The target is a helix-turn-helix transcriptional regulator from Mogibacterium, or possibly one domain of it. The site combines a helix near its N-terminus with the helical and loop residues at its C-terminus, mixing charged side chains with hydrophobic ones.

Target sequence: MGNLPHINVDATGKQLKRIRKEHNFSVQDIQRQIGLISAQAIYKWERGLALPSLDNIVILAKLYKVTLDDLLVIE

The binder is a nanobody that starts as: QVQLVESGGGLVRTGGSLRLSCAASGSISKRQTHKWYRQAPGLQREWIATIYRGGSTLYASSVEGRFTGSRENEETVYLYLNNLEPEDTAVYYCEVIDLVSGESYWGQGTQVTVSS

A model of the two together, with the target as the first chain:
């Protein structure tokens, strides 16, 4: 079980924030793409307090023109 | 601990091409993002490209269409500089981000000089 991959939630949050900033997107820009999501939820993702849902991760990958492997820090 | 080696710079004529490389070794995870910057004399360092762990790329508008980044493996990336112009003359730097630790590492830079 120690060899199974897992998502590093804190590192993933930092990566989400880095990629958002590289695109010069505000949190409002992300809200517009996802819809019905609070700014506080996005901040929680970026602080590593929660992961986005699978659907939201797919939306972010499309928005940032990256793959899931680019967004998620998997160890 | 971590050694970052940039290479591939040199003197080239207008319209020429170069391939820069960046590789990190040592106490660094294999989960890396690589970013390229350049700094011309008297100017601020300018971000020009990001090459993500999975191979996706993002470019500054100033170089898009002429420069292409690619990932060779988990630790090594290339930046292909095409259709070079004198304005591209700068020291080119690679930043490697260890995605697990969050630490950044920088190389010493490689000089690119484009003559007319």
């Amino acid at each position: 079980m120690g060899n199974l991959p897992h998502i590093n939630v804190d590192a993933t949050g930092k990566q989400l924030k880095r990629i958002r900033k590289e695109h010069n997107f505000s949190v409002q820009d992300i809200q517009r793409q996802i819809g019905l999501i609070s700014a506080q939820a996005i901040y929680k993702w970026e602080r590593g307090l929660a992961l986005p849902s699978l659907d939201n991760i797919v939306i972010l990958a499309k928005l940032y023109k990256v793959t899931l492997d680019d967004l998620l820090v998997i160890e | 601990q971590v050694q970052l080696v940039e290479s591939g710079g040199g003197l080239v004529r207008t319209g020429g091409s170069l391939r820069l490389s960046c590789a990190a070794s040592g106490s660094i995870s294999k989960r890396q993002t690589h970013k390229w910057y350049r700094q011309a004399p008297g100017l601020q360092r300018e971000w020009i490209a990001t090459i993500y762990r999975g191979g996706s790329t993002l470019y500054a508008s100033s170089v898009e269409g002429r420069f292409t980044g690619s990932r060779e493996n988990e630790e090594t990336v290339y930046l292909y500089l095409n259709n070079l112009e004198p304005e591209d003359t700068a020291v080119y730097y690679c930043e490697v981000i260890d995605l697990v630790s969050g630490e950044s590492y920088w190389g010493q830079g490689t000089q690119v000089t484009v003559s007319s």

All structures and binding effects here are predictions from computer-generated interfaces, not measurements. Residues are numbered sequentially along each chain, not by an antibody scheme.

At the outset, the binder's CDR2 spans the site from target Glu22 and His23 to Asp69 and Asp70, while CDR3 rests on target Gln15, Arg18 and Val73. In CDR1, Arg31 hydrogen-bonds to the backbone of target Ile74, and Lys35 forms a salt bridge with target Glu22. Each step alters the parent sequence, meaning the best binder so far, and is compared with it.

Step 1 combines Y52V and S56L in CDR2 with L99F in CDR3, and predicted binding is far weaker. In the parent, Tyr52 lies against target Ile19, Glu22, Val66 and Asp70, Ser56 hydrogen-bonds to target Asp70, and Leu99 covers target Gln15 and Val73. The variant cannot be placed reliably, so its contacts are unknown, and no single swap can be blamed.

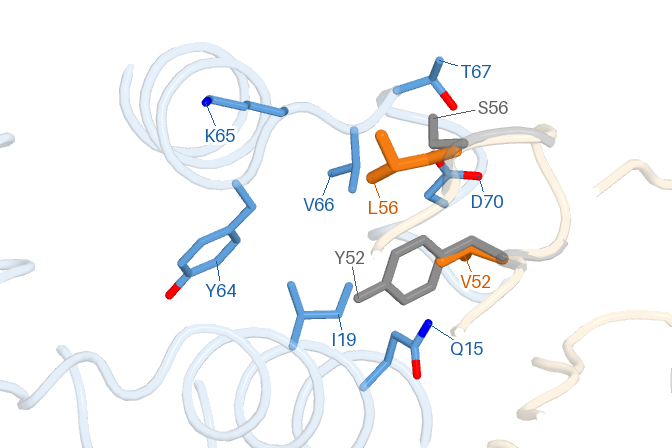
Y52V and S56L are laid onto the parent's pose near target Ile19, Val66 and Asp70, with old side chains gray, new ones orange and target residues blue. Each close-up shows one of several predicted models, with close polar atoms joined by dashes; the discussion ignores those that don't recur across predictions.

In step 2, G54Y, S56A and I97Y make predicted affinity fall steeply. Beforehand, the binder's Gly54 backbone and Ser56 both hydrogen-bond to target Asp70, and its Ile97 leans on target Arg18. Afterward, no dependable pose emerges. Added bulk and the missing serine hydroxyl are both plausible causes.

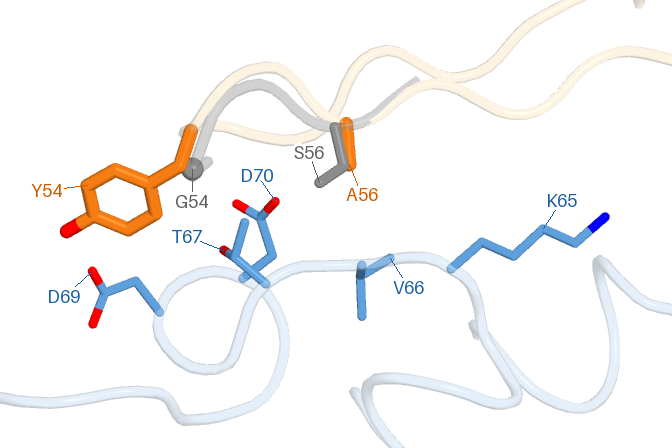
S56A and G54Y appear with target Val66, Thr67, Asp69 and Asp70.

Step 3 makes Y52G alone, which is predicted to be highly damaging. Glycine has neither the ring that covers target Ile19 and Val66 nor the hydroxyl suited to bonding with target Glu22, and the binder's placement becomes uncertain. This suggests that Tyr52 is an anchor.

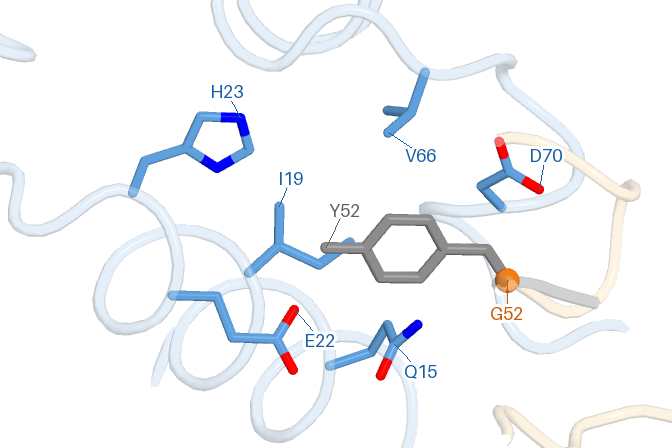
Y52G is overlaid on the parent's pose beside target Ile19, Glu22 and Val66.

Step 4, R53Y in CDR2, is predicted to boost binding. Arginine packs against target Asp69 and forms a salt bridge with it, whereas tyrosine keeps only the packing. Binder Tyr52 also gains contact with target His23. An exposed salt bridge often yields little because both charges must shed water, so the ring may seat the loop better at small cost. R53Y enters the parent sequence.

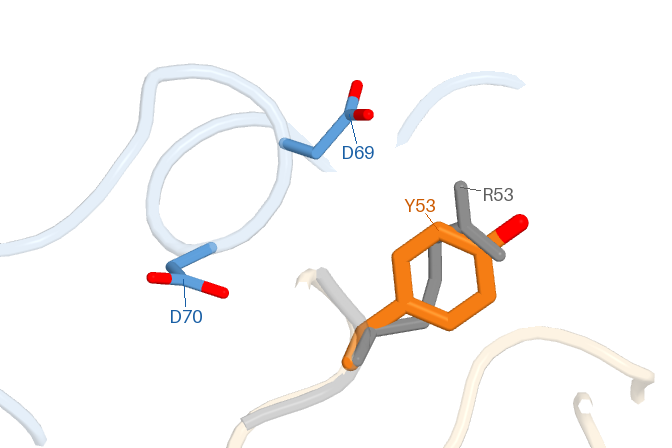
R53Y is shown beside target Asp69 and Asp70.

Step 5 repeats Y52G on this new parent, and predicted binding is again much weaker. The swap removes a side chain that now reaches target His23 as well, and no trustworthy pose remains. The binder's neighboring Tyr53 apparently cannot stand in for it.

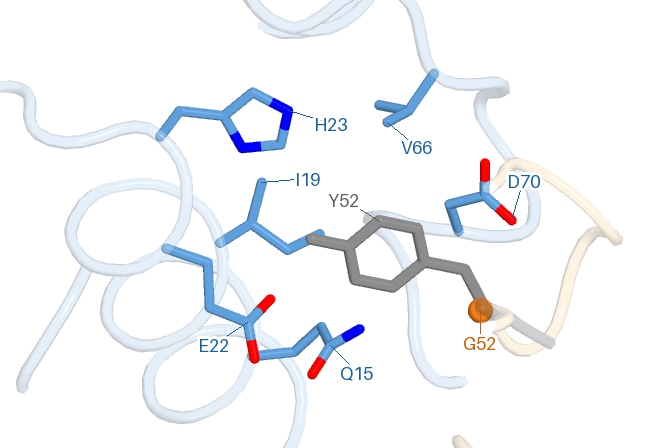
Y52G is laid onto the parent's pose near target Ile19, Glu22, His23 and Val66.

Step 6 brings I28T and Q32L in CDR1 together with G102D in CDR3, and predicted affinity rises. Neither CDR1 position touches the target steadily, before or after. Gly102 has no lasting contact either, but Asp102 rests against target Lys14 and forms a salt bridge with target Arg18. Binder Arg31 meanwhile loses its packing on target Ile74. Matching an acid to this basic patch is the likeliest explanation, though the swap is not tested alone. All three are carried forward.

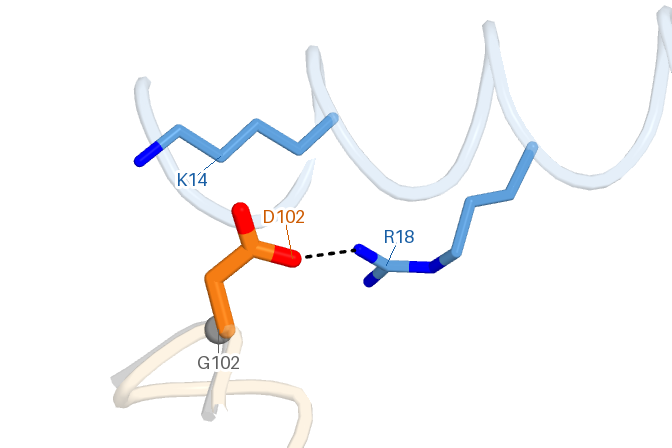
G102D is shown with target Lys14 and Arg18.

Step 7, L99G, is predicted to diminish binding greatly. Leucine sits on target Gln15 and Val73, while glycine only grazes target Ala11 and Val73. Binder Arg31 regains its packing on target Ile74, but binder Tyr52 stops packing against target Glu22. The leucine probably fills space that glycine leaves empty.

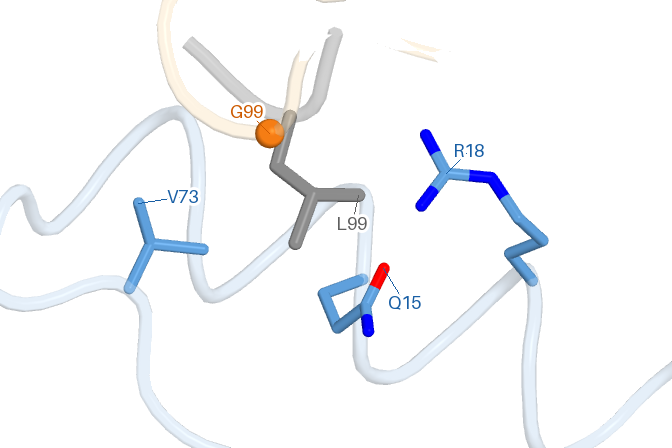
L99G appears among target Gln15, Arg18 and Val73.

In step 8, the CDR2 swaps Y53F, G54E and S56T are predicted to be severely deleterious. The parent's loop fits closely around target Asp69 and Asp70, with its Ser56 now also bonding to the backbone of target Thr67. The variant has no reliable pose. Repulsion between the new glutamate and those aspartates is a reasonable guess, but the other swaps may contribute.

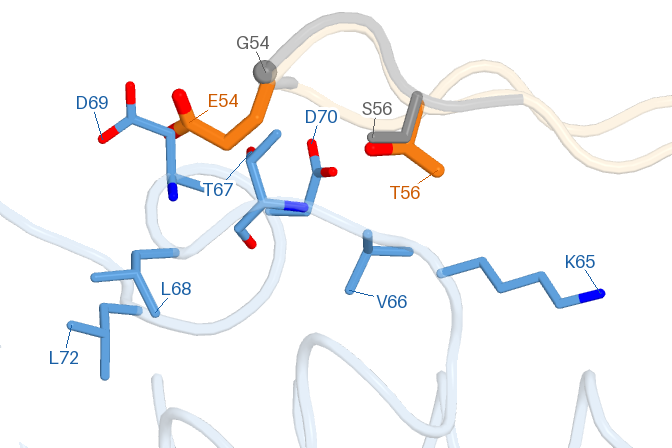
S56T and G54E are superimposed on the parent's pose by target Thr67, Asp69 and Asp70.

With G54A, I97T and L99H in step 9, predicted affinity drops sharply. Binder Ala54 keeps the backbone bond to target Asp70 and adds packing on Asp69, and binder His99 retains leucine's partners. The shorter Thr97, however, scarcely reaches target Arg18, and binder Tyr52 loses its packing on target Glu22. New backbone bonds from CDR2 to target Asp70 evidently do not compensate.

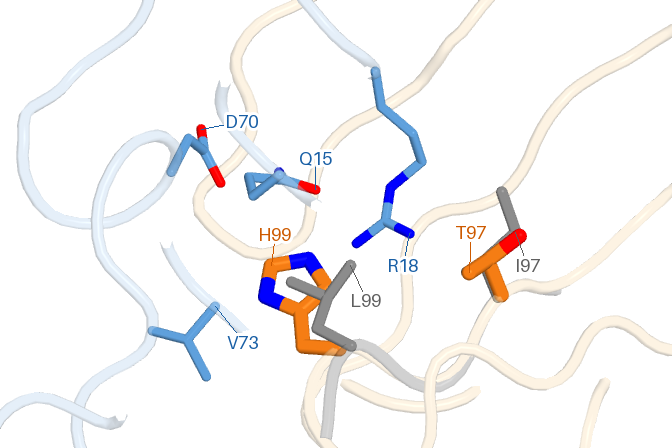
L99H and I97T are drawn with target Gln15, Arg18 and Val73.

Step 10 introduces L99W, and predicted binding is far weaker. Tryptophan keeps leucine's contacts with target Gln15 and Val73 and extends to Asp69 and Asp70, while binder Arg31 gains a bond to the backbone of target Asp69. These added contacts do not explain the loss. Perhaps the large ring crowds the site or screens the acids from water.

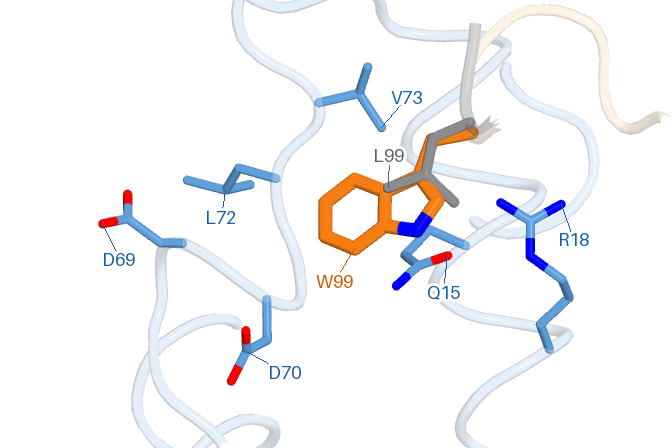
L99W is shown with target Gln15, Asp69, Asp70 and Val73.

Step 11 joins T33D in CDR1 to T50S and Y53W in CDR2, and predicted affinity falls. Where the threonines made only glancing contact, Asp33 hydrogen-bonds to target Gln15 and Ser50 to target Glu22. Trp53 lies on target Asp69 as tyrosine did. However, binder Lys35 now approaches the like-charged target Arg18, and binder Tyr52 and Leu99 lose packing on target Glu22 and Gln15, respectively. Those costs may outweigh the new bonds.

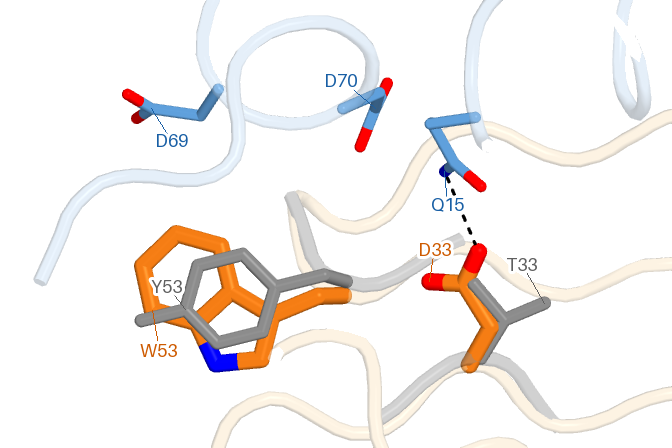
Y53W and T33D appear with target Gln15, Asp69 and Asp70.

Step 12, with S56G, I97L and L99N, is predicted to be very damaging. Gly56 bonds to target Asp70 through its backbone but gives up serine's contacts with target Val66 and Thr67. Leu97 still meets target Arg18, while Asn99 keeps target Val73 and loses Gln15. Binder Tyr52 also loses packing on target Glu22, so the harm may be spread over both loops.

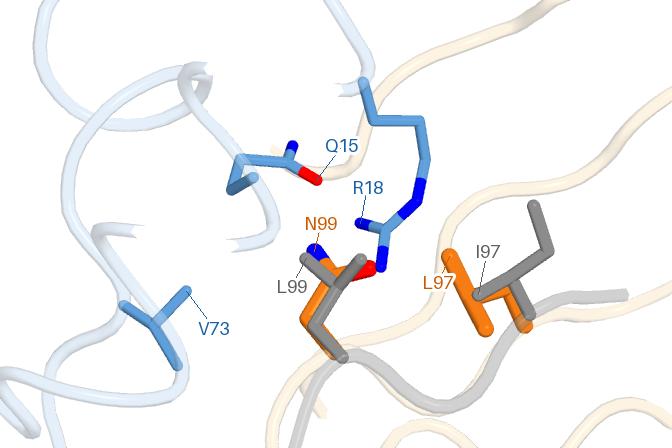
L99N and I97L are shown near target Gln15, Arg18 and Val73.

Step 13 tests I97F, which is predicted to diminish binding. Phenylalanine lies against target Arg18 just as isoleucine does, but binder Asp102 loses contact with target Lys14. The larger ring may disturb the fit of CDR3.

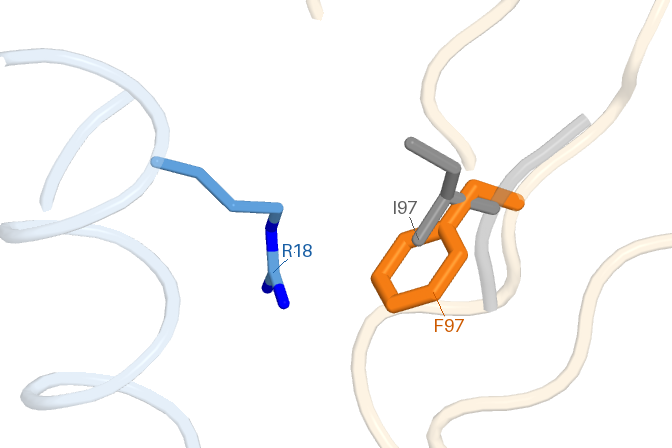
I97F is drawn beside target Arg18.

Step 14, V100L in CDR3, is predicted to be neutral. Valine touches target Glu75, and leucine additionally reaches target Asn8 and Val73, while binder Thr50 gains a hydrogen bond to target Glu22. The extra contacts bring no clear benefit, and the parent sequence keeps valine.

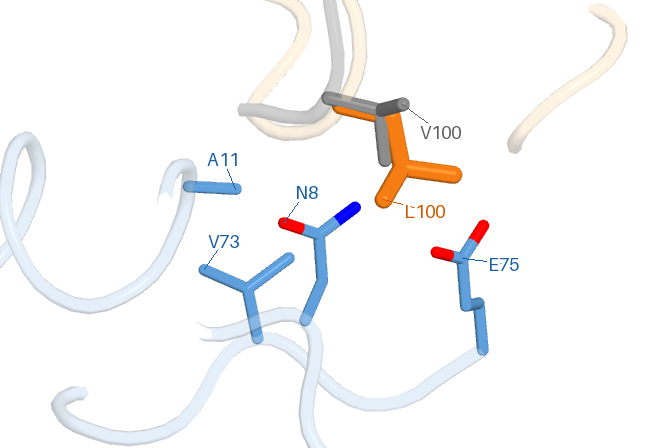
V100L appears with target Asn8, Ala11, Val73 and Glu75.

In step 15, Y53E makes predicted binding much weaker. Tyrosine rests on target Asp69, whereas glutamate hardly meets either that residue or target Asp70, probably because like charges repel. Binder Thr50 gains contact with target Glu22, but binder Tyr52 loses its packing there, as does binder Leu99 on target Gln15.

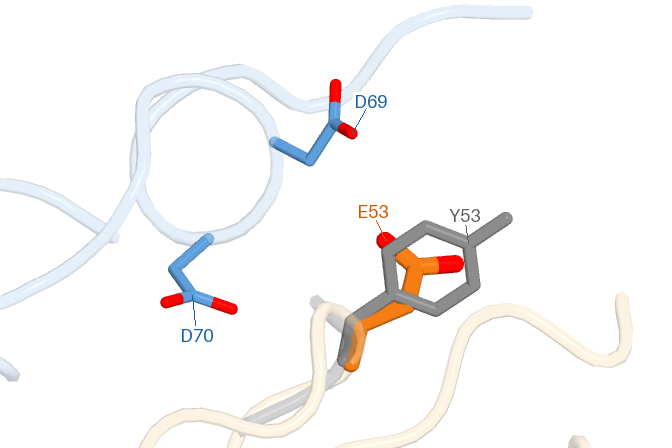
Y53E is shown next to target Asp69 and Asp70.

Step 16 combines L58H in CDR2 with I97Q and D102Y, and predicted affinity falls a long way. His58 keeps leucine's contacts with target Glu22 and His23 and adds a bond to the Glu22 backbone, although binder Tyr52 loses its packing on that residue. Gln97 only brushes target Arg18, and Tyr102 lies on target Lys14 and Arg18 without aspartate's salt bridge. A looser hold on that arginine may account for much of the loss.

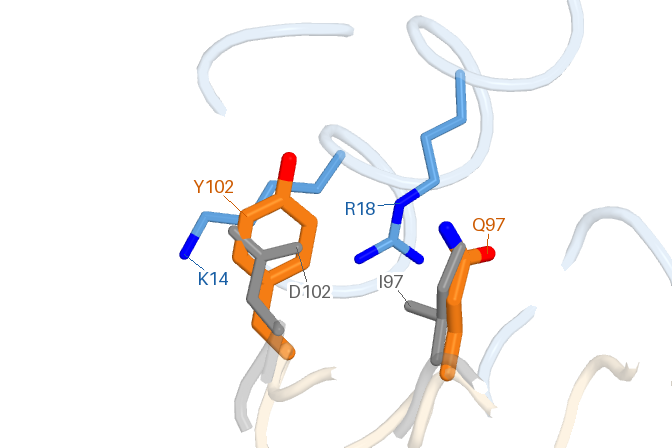
D102Y and I97Q are drawn with target Lys14 and Arg18.

Step 17, T57V in CDR2, is predicted to be tolerated, with binding about unchanged. Neither side chain has a lasting contact with the target, which probably explains the indifference. Binder Thr50 and Gly55 gain hydrogen bonds to target Glu22 and Asp70, respectively, without evident benefit, and the swap is not kept.

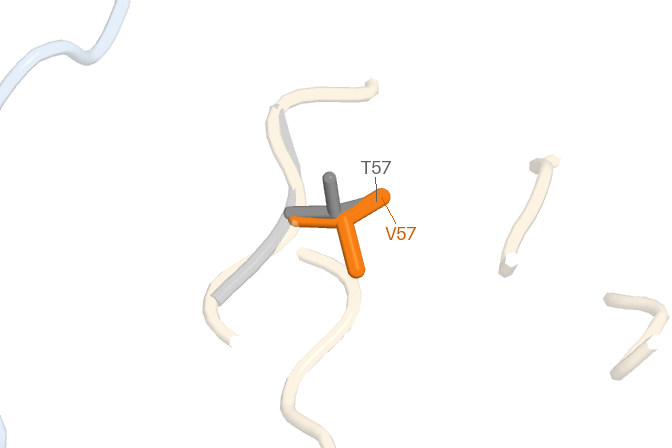
T57V is shown with no target residue near enough to draw.

The best design overall is the one from step 6, carrying I28T, Q32L, R53Y and G102D. Its interface is modelled with confidence, and its predicted binding is far stronger than that of the starting nanobody.

Final sequence: QVQLVESGGGLVRTGGSLRLSCAASGSTSKRLTHKWYRQAPGLQREWIATIYYGGSTLYASSVEGRFTGSRENEETVYLYLNNLEPEDTAVYYCEVIDLVSDESYWGQGTQVTVSS

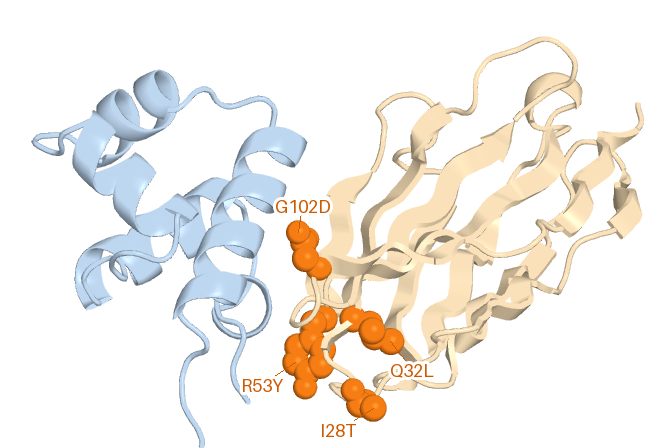
The whole final complex has the target in pale blue and the binder in pale orange, with side chains that differ from the start as orange spheres.

Against this target, the predictions favor a binder anchored by Tyr52, with its ring on target Ile19 and Val66 and a hydrogen bond to target Glu22. Its packing on that glutamate slips in many of the variants predicted to be weaker. Around the target's acidic Asp69 and Asp70, they favor tyrosine over arginine or glutamate at binder position 53. Small, hydrogen-bonding Gly54 and Ser56 also seem worth keeping, although they are changed only in combinations. In CDR3, the preference is for medium-sized aliphatic side chains, Ile97 against target Arg18 and Leu99 against target Gln15 and Val73, and probably for an acid at position 102 facing target Lys14 and Arg18. Binder positions 57 and 100 accept conservative swaps. The changes to avoid are stripping the ring from position 52, placing negative charge beside the target's aspartates, shrinking position 99 to glycine, and putting bulky aromatics at 97 or 99, even when they add contacts.